Mutating a nanobody against Nocardia NIPSNAP

The target is NIPSNAP from Nocardia: MTTTVTVIDEIAVPRERVEEWSRRWRSDYLPGAGDRGMRVIRQCRGFTSADTVTLLIQWELPGIYEFYRMRAAAGADDGVSRFWQWTDSLAVARSRRVLEEVR

The starting nanobody, numbered sequentially along its chain: EVQLVESGGGLVQAGGSLRLSCAASGFTFSDTDFGWYRQAPGKQRVVVASISSYGLTVYPDSVKGRFTISRDNAKNTVYLQMNSLKPEDTAVYYCAKLGDQGDDYDHWGQGTQVTVSS

Folding the sequences together gives this model.
């Protein structure tokens, strides 16, 4: 029985850049991430911050090996590097957490 | 300055073996995940092996059983042992390190040519 992997992306962006970032994420990152086995479970947006909005994306993969396979494949896609470099040019911060589900 | 330097490439007959090395410097090696990638002329770069800081390895089906990635934290070096080489393995092989966040590789070596003759 394989244990599901949860990936949590948090991206803190200026409020005025939220729609632009979300549009580029959906067009430039999401399709490739899906092809590599990452499935979106939840998307959340901070609503209490004055100038900075935290975007949270929760992904799921079926197991630890599938996670490492996904990440290895991402390295072959120059679009992945370009997307994160672009994100870093406007984001206040970003992080990814990789977690194994516990029953 | 982060550096990744590949070595060990060359010309080899089909069925032969080569061992590639990737010497790394300028960052904490033991905390870092690595991959070997290859690119043949006119083709997209593809993964051939990856290794986590904890030693978990991933291989595509095309090389599974023939290629082995390993790491030596004492020498700050990543290896790719390539056995049962085929002409379709002919490519430039690159070592890459994973960046601090996300799934982006942020540094790449200059590459080493592997040519497998039939």
């Amino acid at each position: 029985m394989t244990t599901t992997v949860t990936v949590i992306d948090e991206i803190a962006v200026p409020r005025e850049r939220v729609e632009e970032w979300s549009r580029r994420w959906r067009s430039d990152y999401l399709p490739g991430a899906g092809d590599r086995g990452m499935r979106v479970i939840r998307q959340c947006r901070g609503f209490t911050s004055a100038d900075t909005v935290t975007l949270l994306i929760q992904w799921e993969l079926p197991g630890i090996y599938e996670f490492y396979r996904m990440r290895a494949a991402a390295g072959a896609d120059d679009g992945v590097s370009r997307f994160w470099q672009w994100t870093d040019s406007l984001a206040v911060a970003r992080s990814r957490r990789v977690l194994e589900e516990v029953r | 300055e982060v550096q990744l330097v590949e070595s060990g490439g060359g010309l080899v007959q089909a069925g032969g073996s080569l061992r590639l090395s990737c010497a790394a410097s300028g960052f904490t090696f033991s905390d870092t995940d690595f991959g070997w990638y290859r690119q043949a002329p006119g083709k997209q770069r593809v993964v051939v092996a990856s290794i986590s800081s904890y030693g978990l390895t991933v291989y595509p089906d095309s090389v599974k059983g023939r290629f082995t990635i390993s790491r030596d934290n004492a020498k700050n070096t990543v290896y790719l042992q390539m056995n049962s080489l085929k002409p379709e393995d002919t490519a430039v092989y690159y070592c890459a390190k994973l960046g601090d966040q996300g799934d982006d590789y942020d540094h790449w070596g200059q590459g080493t040519q592997v040519t497998v003759s039939s």

All structures and binding outcomes here are computer predictions, not measurements.

Problem. The starting nanobody is the first working design. How does it fare with asparagine in place of Leu56 in CDR2 and leucine in place of Gln101 in CDR3?

Solution. Predicted affinity decreases sharply. Leu56 originally rests against target Tyr68, while Gln101 lies along a target strand, hydrogen-bonding to Arg94 and the backbone of Arg96. The candidate cannot be placed reliably, and neither mutation can be blamed alone.

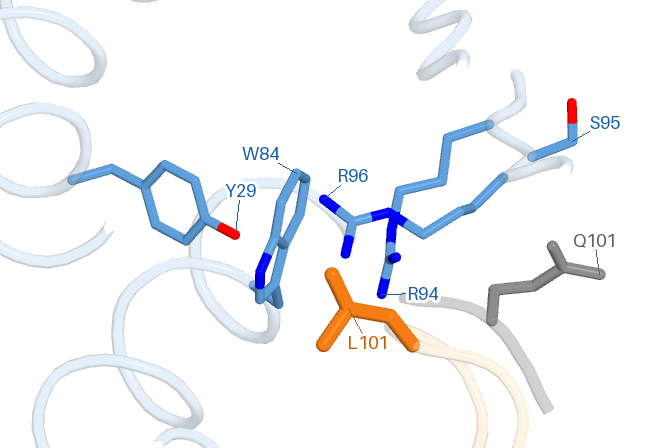
Leucine (orange) in place of Gln101 (gray), with target Arg94, Ser95 and Arg96 in blue. Here and below, any dashes link polar atoms that lie close in one sampled model; a bond that most other predictions lack is treated as absent in the text.

Problem. What about threonine in place of Leu56, with leucine in place of Asp103 in CDR3?

Solution. There is a large decrease in predicted affinity, and no dependable bound structure. Asp103 forms salt bridges with target Arg36 and Arg96 and hydrogen bonds with target Tyr29 and Trp84. Leucine's side chain can make none of these, a likely cost, although the threonine may contribute.

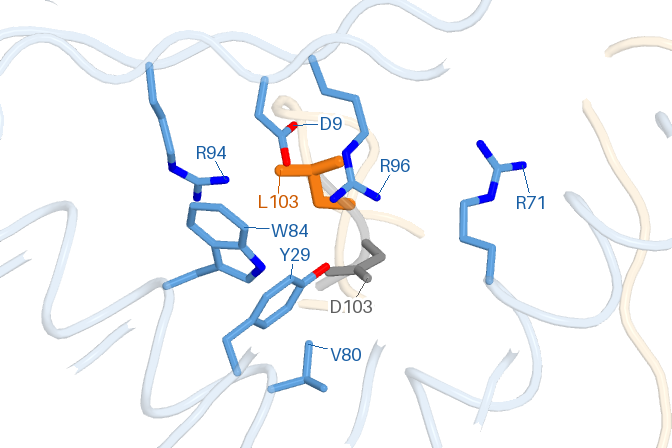
Leucine in place of Asp103, overlaid on the working design's pose, with target Tyr29, Trp84 and Arg96.

Problem. What does phenylalanine in place of Leu98 in CDR3 do?

Solution. Predicted affinity is about unchanged, so leucine stays. Both side chains lean on target Arg71, and binder Asp33 now also nestles against that arginine. A larger nonpolar group seems to fit without adding much.

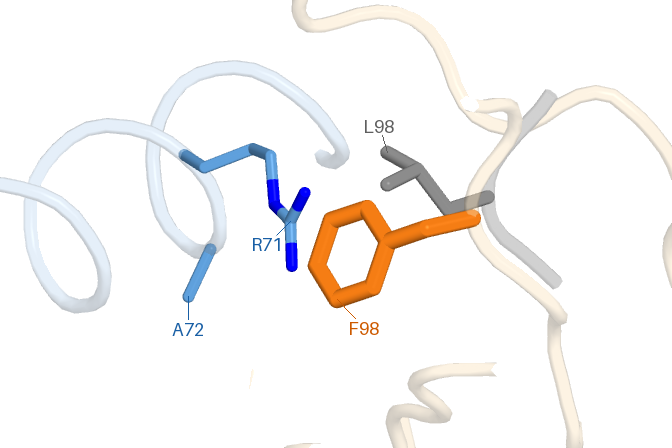
Phenylalanine in place of Leu98, with target Arg71 and Ala72.

Problem. What follows from isoleucine in place of Thr57 and aspartate in place of Tyr59, both in CDR2?

Solution. Predicted affinity holds steady, and neither mutation is kept. Both positions only graze target Tyr65, before and after, which probably explains their tolerance.

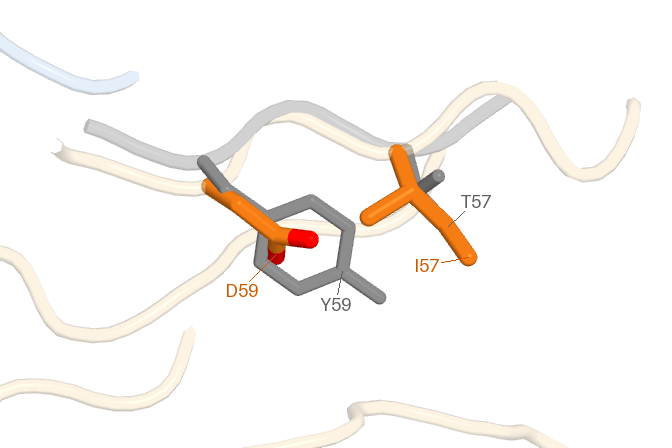
Isoleucine in place of Thr57 and aspartate in place of Tyr59.

Problem. How does glutamate in place of Leu98 perform?

Solution. It decreases predicted affinity greatly, leaving no trustworthy pose. An acid might be expected to pair with target Arg71, which the leucine touches. However, arginine also has a hydrocarbon stem and a flat face, and this position may need to cover such surfaces with something nonpolar.

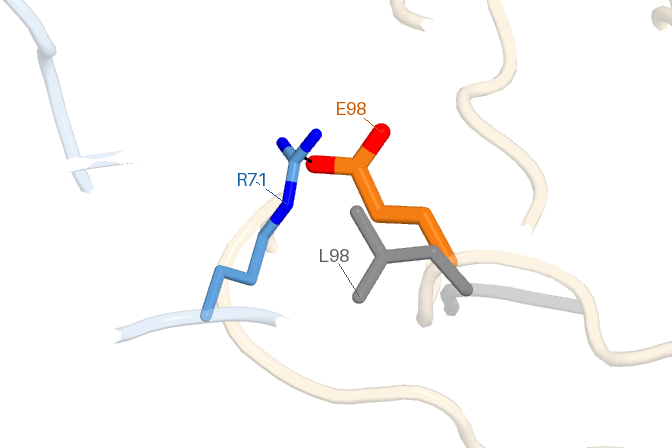
Glutamate in place of Leu98, with target Arg71.

Problem. What happens with asparagine in place of Val58 in CDR2 and glutamate in place of Gln101?

Solution. Predicted affinity decreases steeply. Val58 sits against Tyr65, Tyr68 and Arg69 on a target helix, where a polar amide may fit poorly. Glutamate could also disturb Gln101's contacts with the target strand. With two mutations and no reliable structure, the cause stays open.

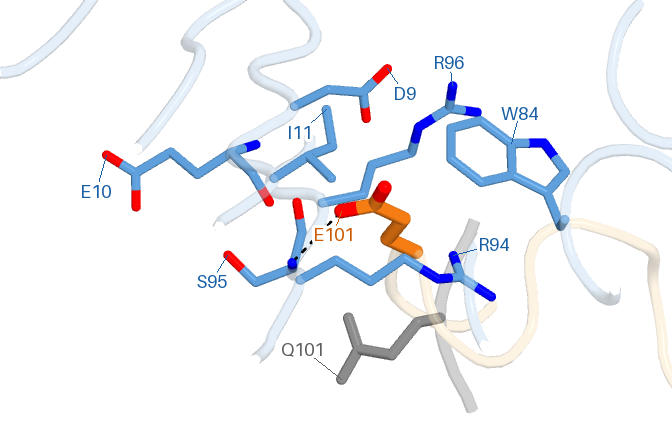
Glutamate in place of Gln101, with target Asp9, Glu10, Arg94 and Arg96.

Problem. What is the effect of tryptophan in place of Tyr59?

Solution. Little changes in predicted affinity, and tyrosine is retained. The larger ring still only brushes target Tyr65. Binder Val47 loses contact with target Ala72 at no evident cost.

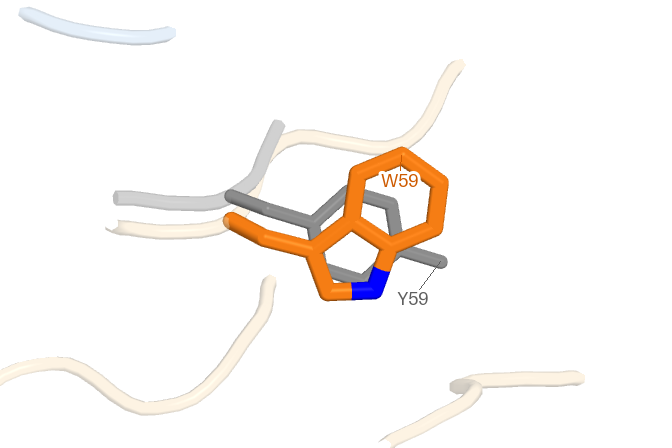
Tryptophan in place of Tyr59.

Problem. How does asparagine in place of Leu98 compare?

Solution. Predicted affinity decreases, though less than with glutamate. Asparagine still touches target Arg71, so contact alone does not explain the loss. Together, the variants suggest that this position prefers nonpolar side chains, with an amide costly and an acid costlier.

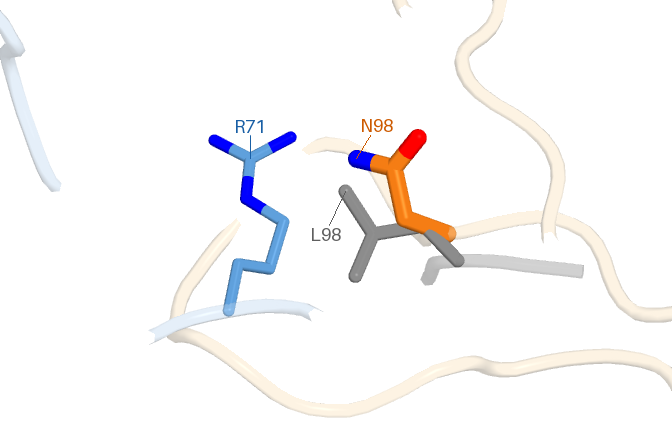
Asparagine in place of Leu98, with target Arg71.

Problem. What results from lysine in place of Val58?

Solution. A large decrease in predicted affinity follows, and the binding mode becomes uncertain. Compact valine fits against target Tyr65, Tyr68 and Arg69. Lysine is probably too long and polar there, and its charge may repel the arginine.

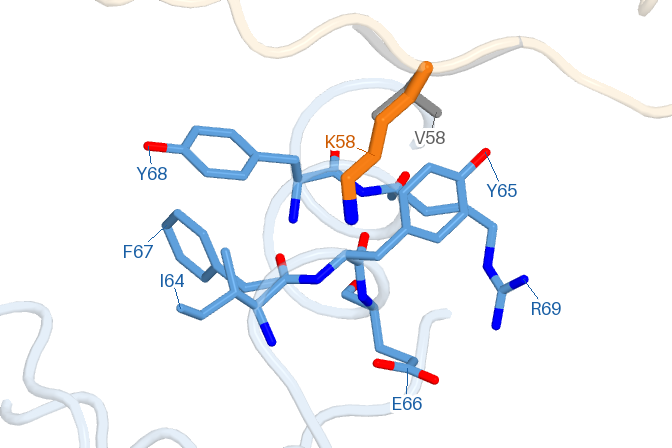
Lysine in place of Val58, overlaid on the working design's pose, with target Tyr65, Tyr68 and Arg69.

Problem. What does isoleucine in place of Tyr105 in CDR3 do?

Solution. Predicted affinity increases greatly, and this candidate becomes the working design. Both residues cover target Gly75. Glycine leaves the helix backbone exposed, and a compact hydrophobic group may settle there better than a long phenol. Elsewhere, binder Tyr54 gains contact with target Tyr68, while binder Arg45 loses its hydrogen bond to target Gly75 and salt bridge to target Asp78. These shifts do not clearly explain so large a gain.

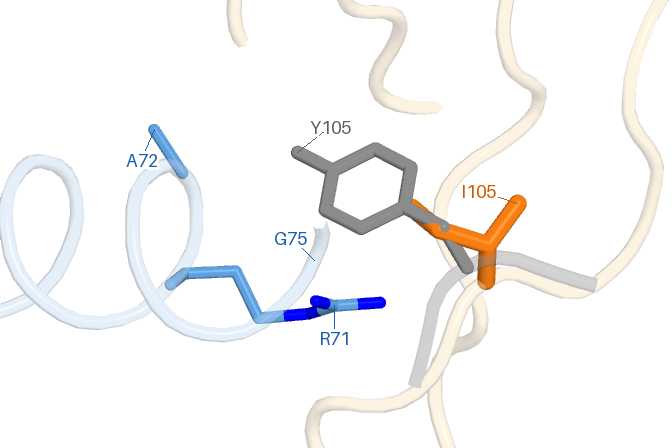
Isoleucine in place of Tyr105, with target Arg71, Ala72 and Gly75.

Problem. How does the working design respond to serine in place of Gly99 and arginine in place of Gln101, both in CDR3?

Solution. Its predicted affinity increases, and both mutations are carried forward. Position 99 keeps its backbone hydrogen bond to target Arg71. Arg101 keeps the backbone bond to target Arg94, loses the bond to target Arg96 and gains a salt bridge with target Asp88. That bridge may outweigh repulsion from the nearby Arg94, and serine may stiffen the loop, but their contributions cannot be separated.

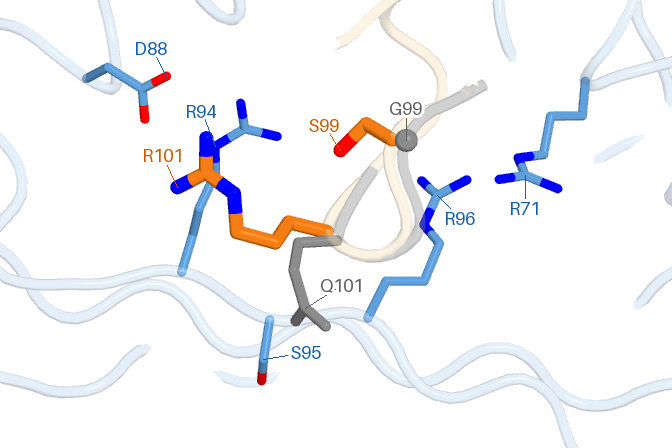
Serine in place of Gly99 and arginine in place of Gln101, with target Arg71, Asp88 and Arg94.

Problem. What about alanine in place of Leu56?

Solution. Predicted affinity stays roughly level, and leucine remains. Alanine reaches target Tyr68 but no longer target Ile64, and binder Ser99 loses its bond to target Arg71. Bulk at position 56 appears dispensable.

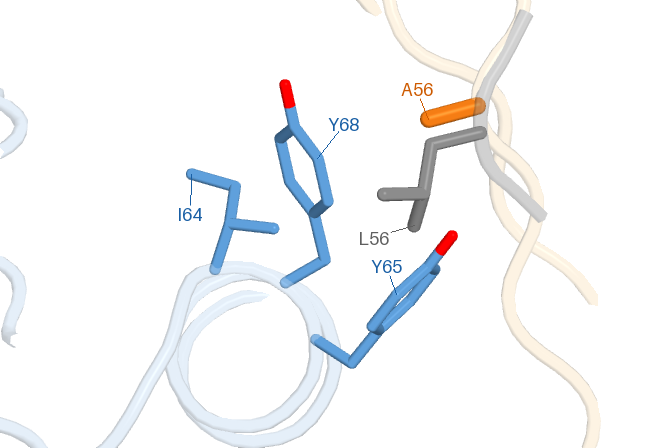
Alanine in place of Leu56, with target Ile64, Tyr65 and Tyr68.

Problem. How does serine in place of Ile105 fare?

Solution. This mutation sharply decreases predicted affinity, and no credible complex emerges. Small, polar serine presumably cannot cover target Gly75 as isoleucine does. Isoleucine's advantage over tyrosine therefore seems to involve shape and hydrophobicity as well as smaller size.

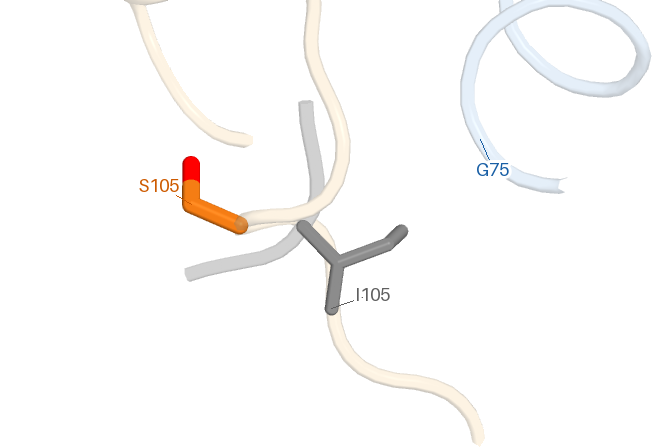
Serine in place of Ile105, with target Gly75.

Problem. What happens with leucine in place of Ser52 in CDR2?

Solution. Predicted affinity decreases greatly. Leucine touches target Tyr68 just as serine does, and binder Asp103 even gains packing against target Met70 and Arg96, so the contacts do not account for the result. Crowding beside the tyrosine is one possibility.

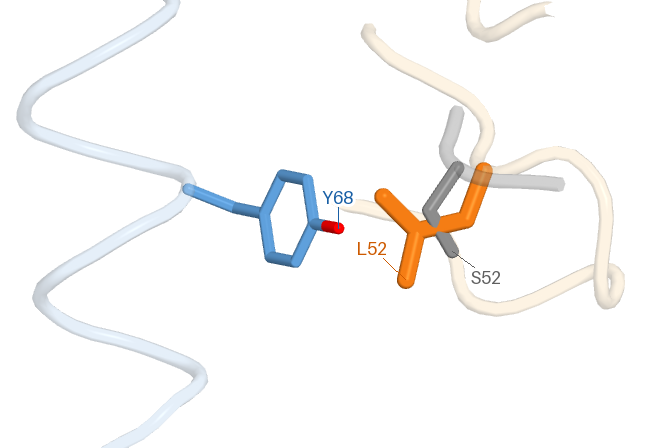
Leucine in place of Ser52, with target Tyr68.

Problem. What comes of isoleucine in place of Val58 together with leucine in place of Asp103?

Solution. The pair brings a steep decrease in predicted affinity. Isoleucine preserves valine's contacts. Leu103 lies against target Trp84 and Arg96 but forfeits aspartate's salt bridges and hydrogen bonds. Binder Arg101 also loses its backbone bond to target Arg94, and binder Asp104 leaves target Trp84. Position 103 is the likelier cause, though this candidate does not isolate it.

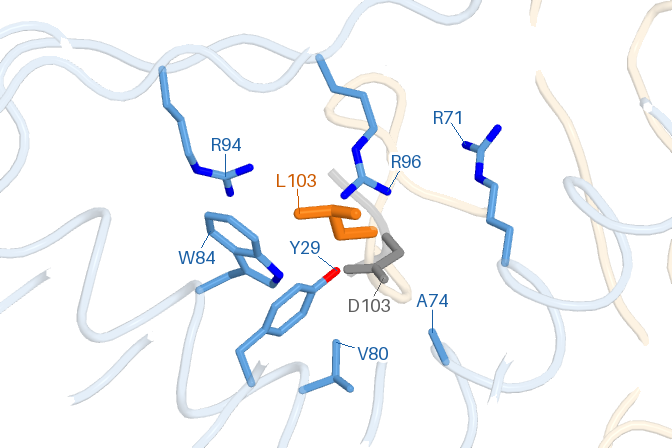
Leucine in place of Asp103, with target Tyr29, Trp84 and Arg96.

Problem. What does methionine in place of Asp103 do by itself?

Solution. Predicted affinity again decreases sharply. Methionine meets target Met70, Arg71 and Arg96, but the polar network disappears, and binder Arg101 and Asp104 suffer the same losses as before. Nonpolar contact apparently cannot replace a carboxylate between target Arg36 and Arg96.

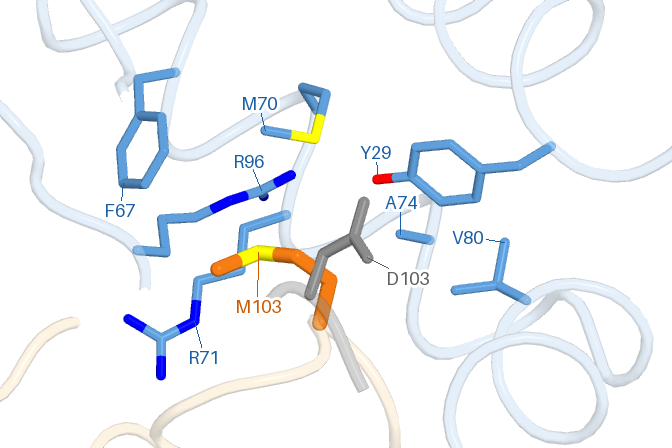
Methionine in place of Asp103, with target Tyr29, Met70, Arg71 and Arg96.

The best design overall has serine in place of Gly99, arginine in place of Gln101 and isoleucine in place of Tyr105. Its interface is modelled with confidence, and its predicted affinity is far above that of the starting nanobody.

Its sequence is: EVQLVESGGGLVQAGGSLRLSCAASGFTFSDTDFGWYRQAPGKQRVVVASISSYGLTVYPDSVKGRFTISRDNAKNTVYLQMNSLKPEDTAVYYCAKLSDRGDDIDHWGQGTQVTVSS

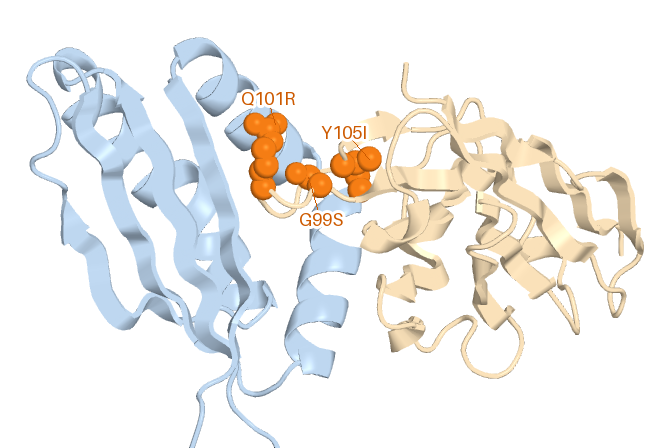
The final complex, with the target pale blue, the binder pale orange and the mutated side chains as orange spheres.

Against this target, the predictions favor a CDR3 that combines charge pairing with nonpolar cover. Binder Asp103 pairs with target Arg36 and Arg96 and hydrogen-bonds to target Tyr29 and Trp84. Binder Asp104, never mutated, pairs with target Arg94, and binder Arg101, favored together with Ser99, reaches target Asp88. Isoleucine suits position 105 over target Gly75, and leucine or phenylalanine suits position 98 beside target Arg71.

In CDR2, the predictions favor small Ser52 and compact, nonpolar Val58 against the target helix bearing Tyr68. Binder position 56 accepts alanine, and positions 57 and 59 appear permissive. The mutations predicted to be worth avoiding are a nonpolar residue at 103, an acid or amide at 98, serine at 105, lysine at 58 and leucine at 52.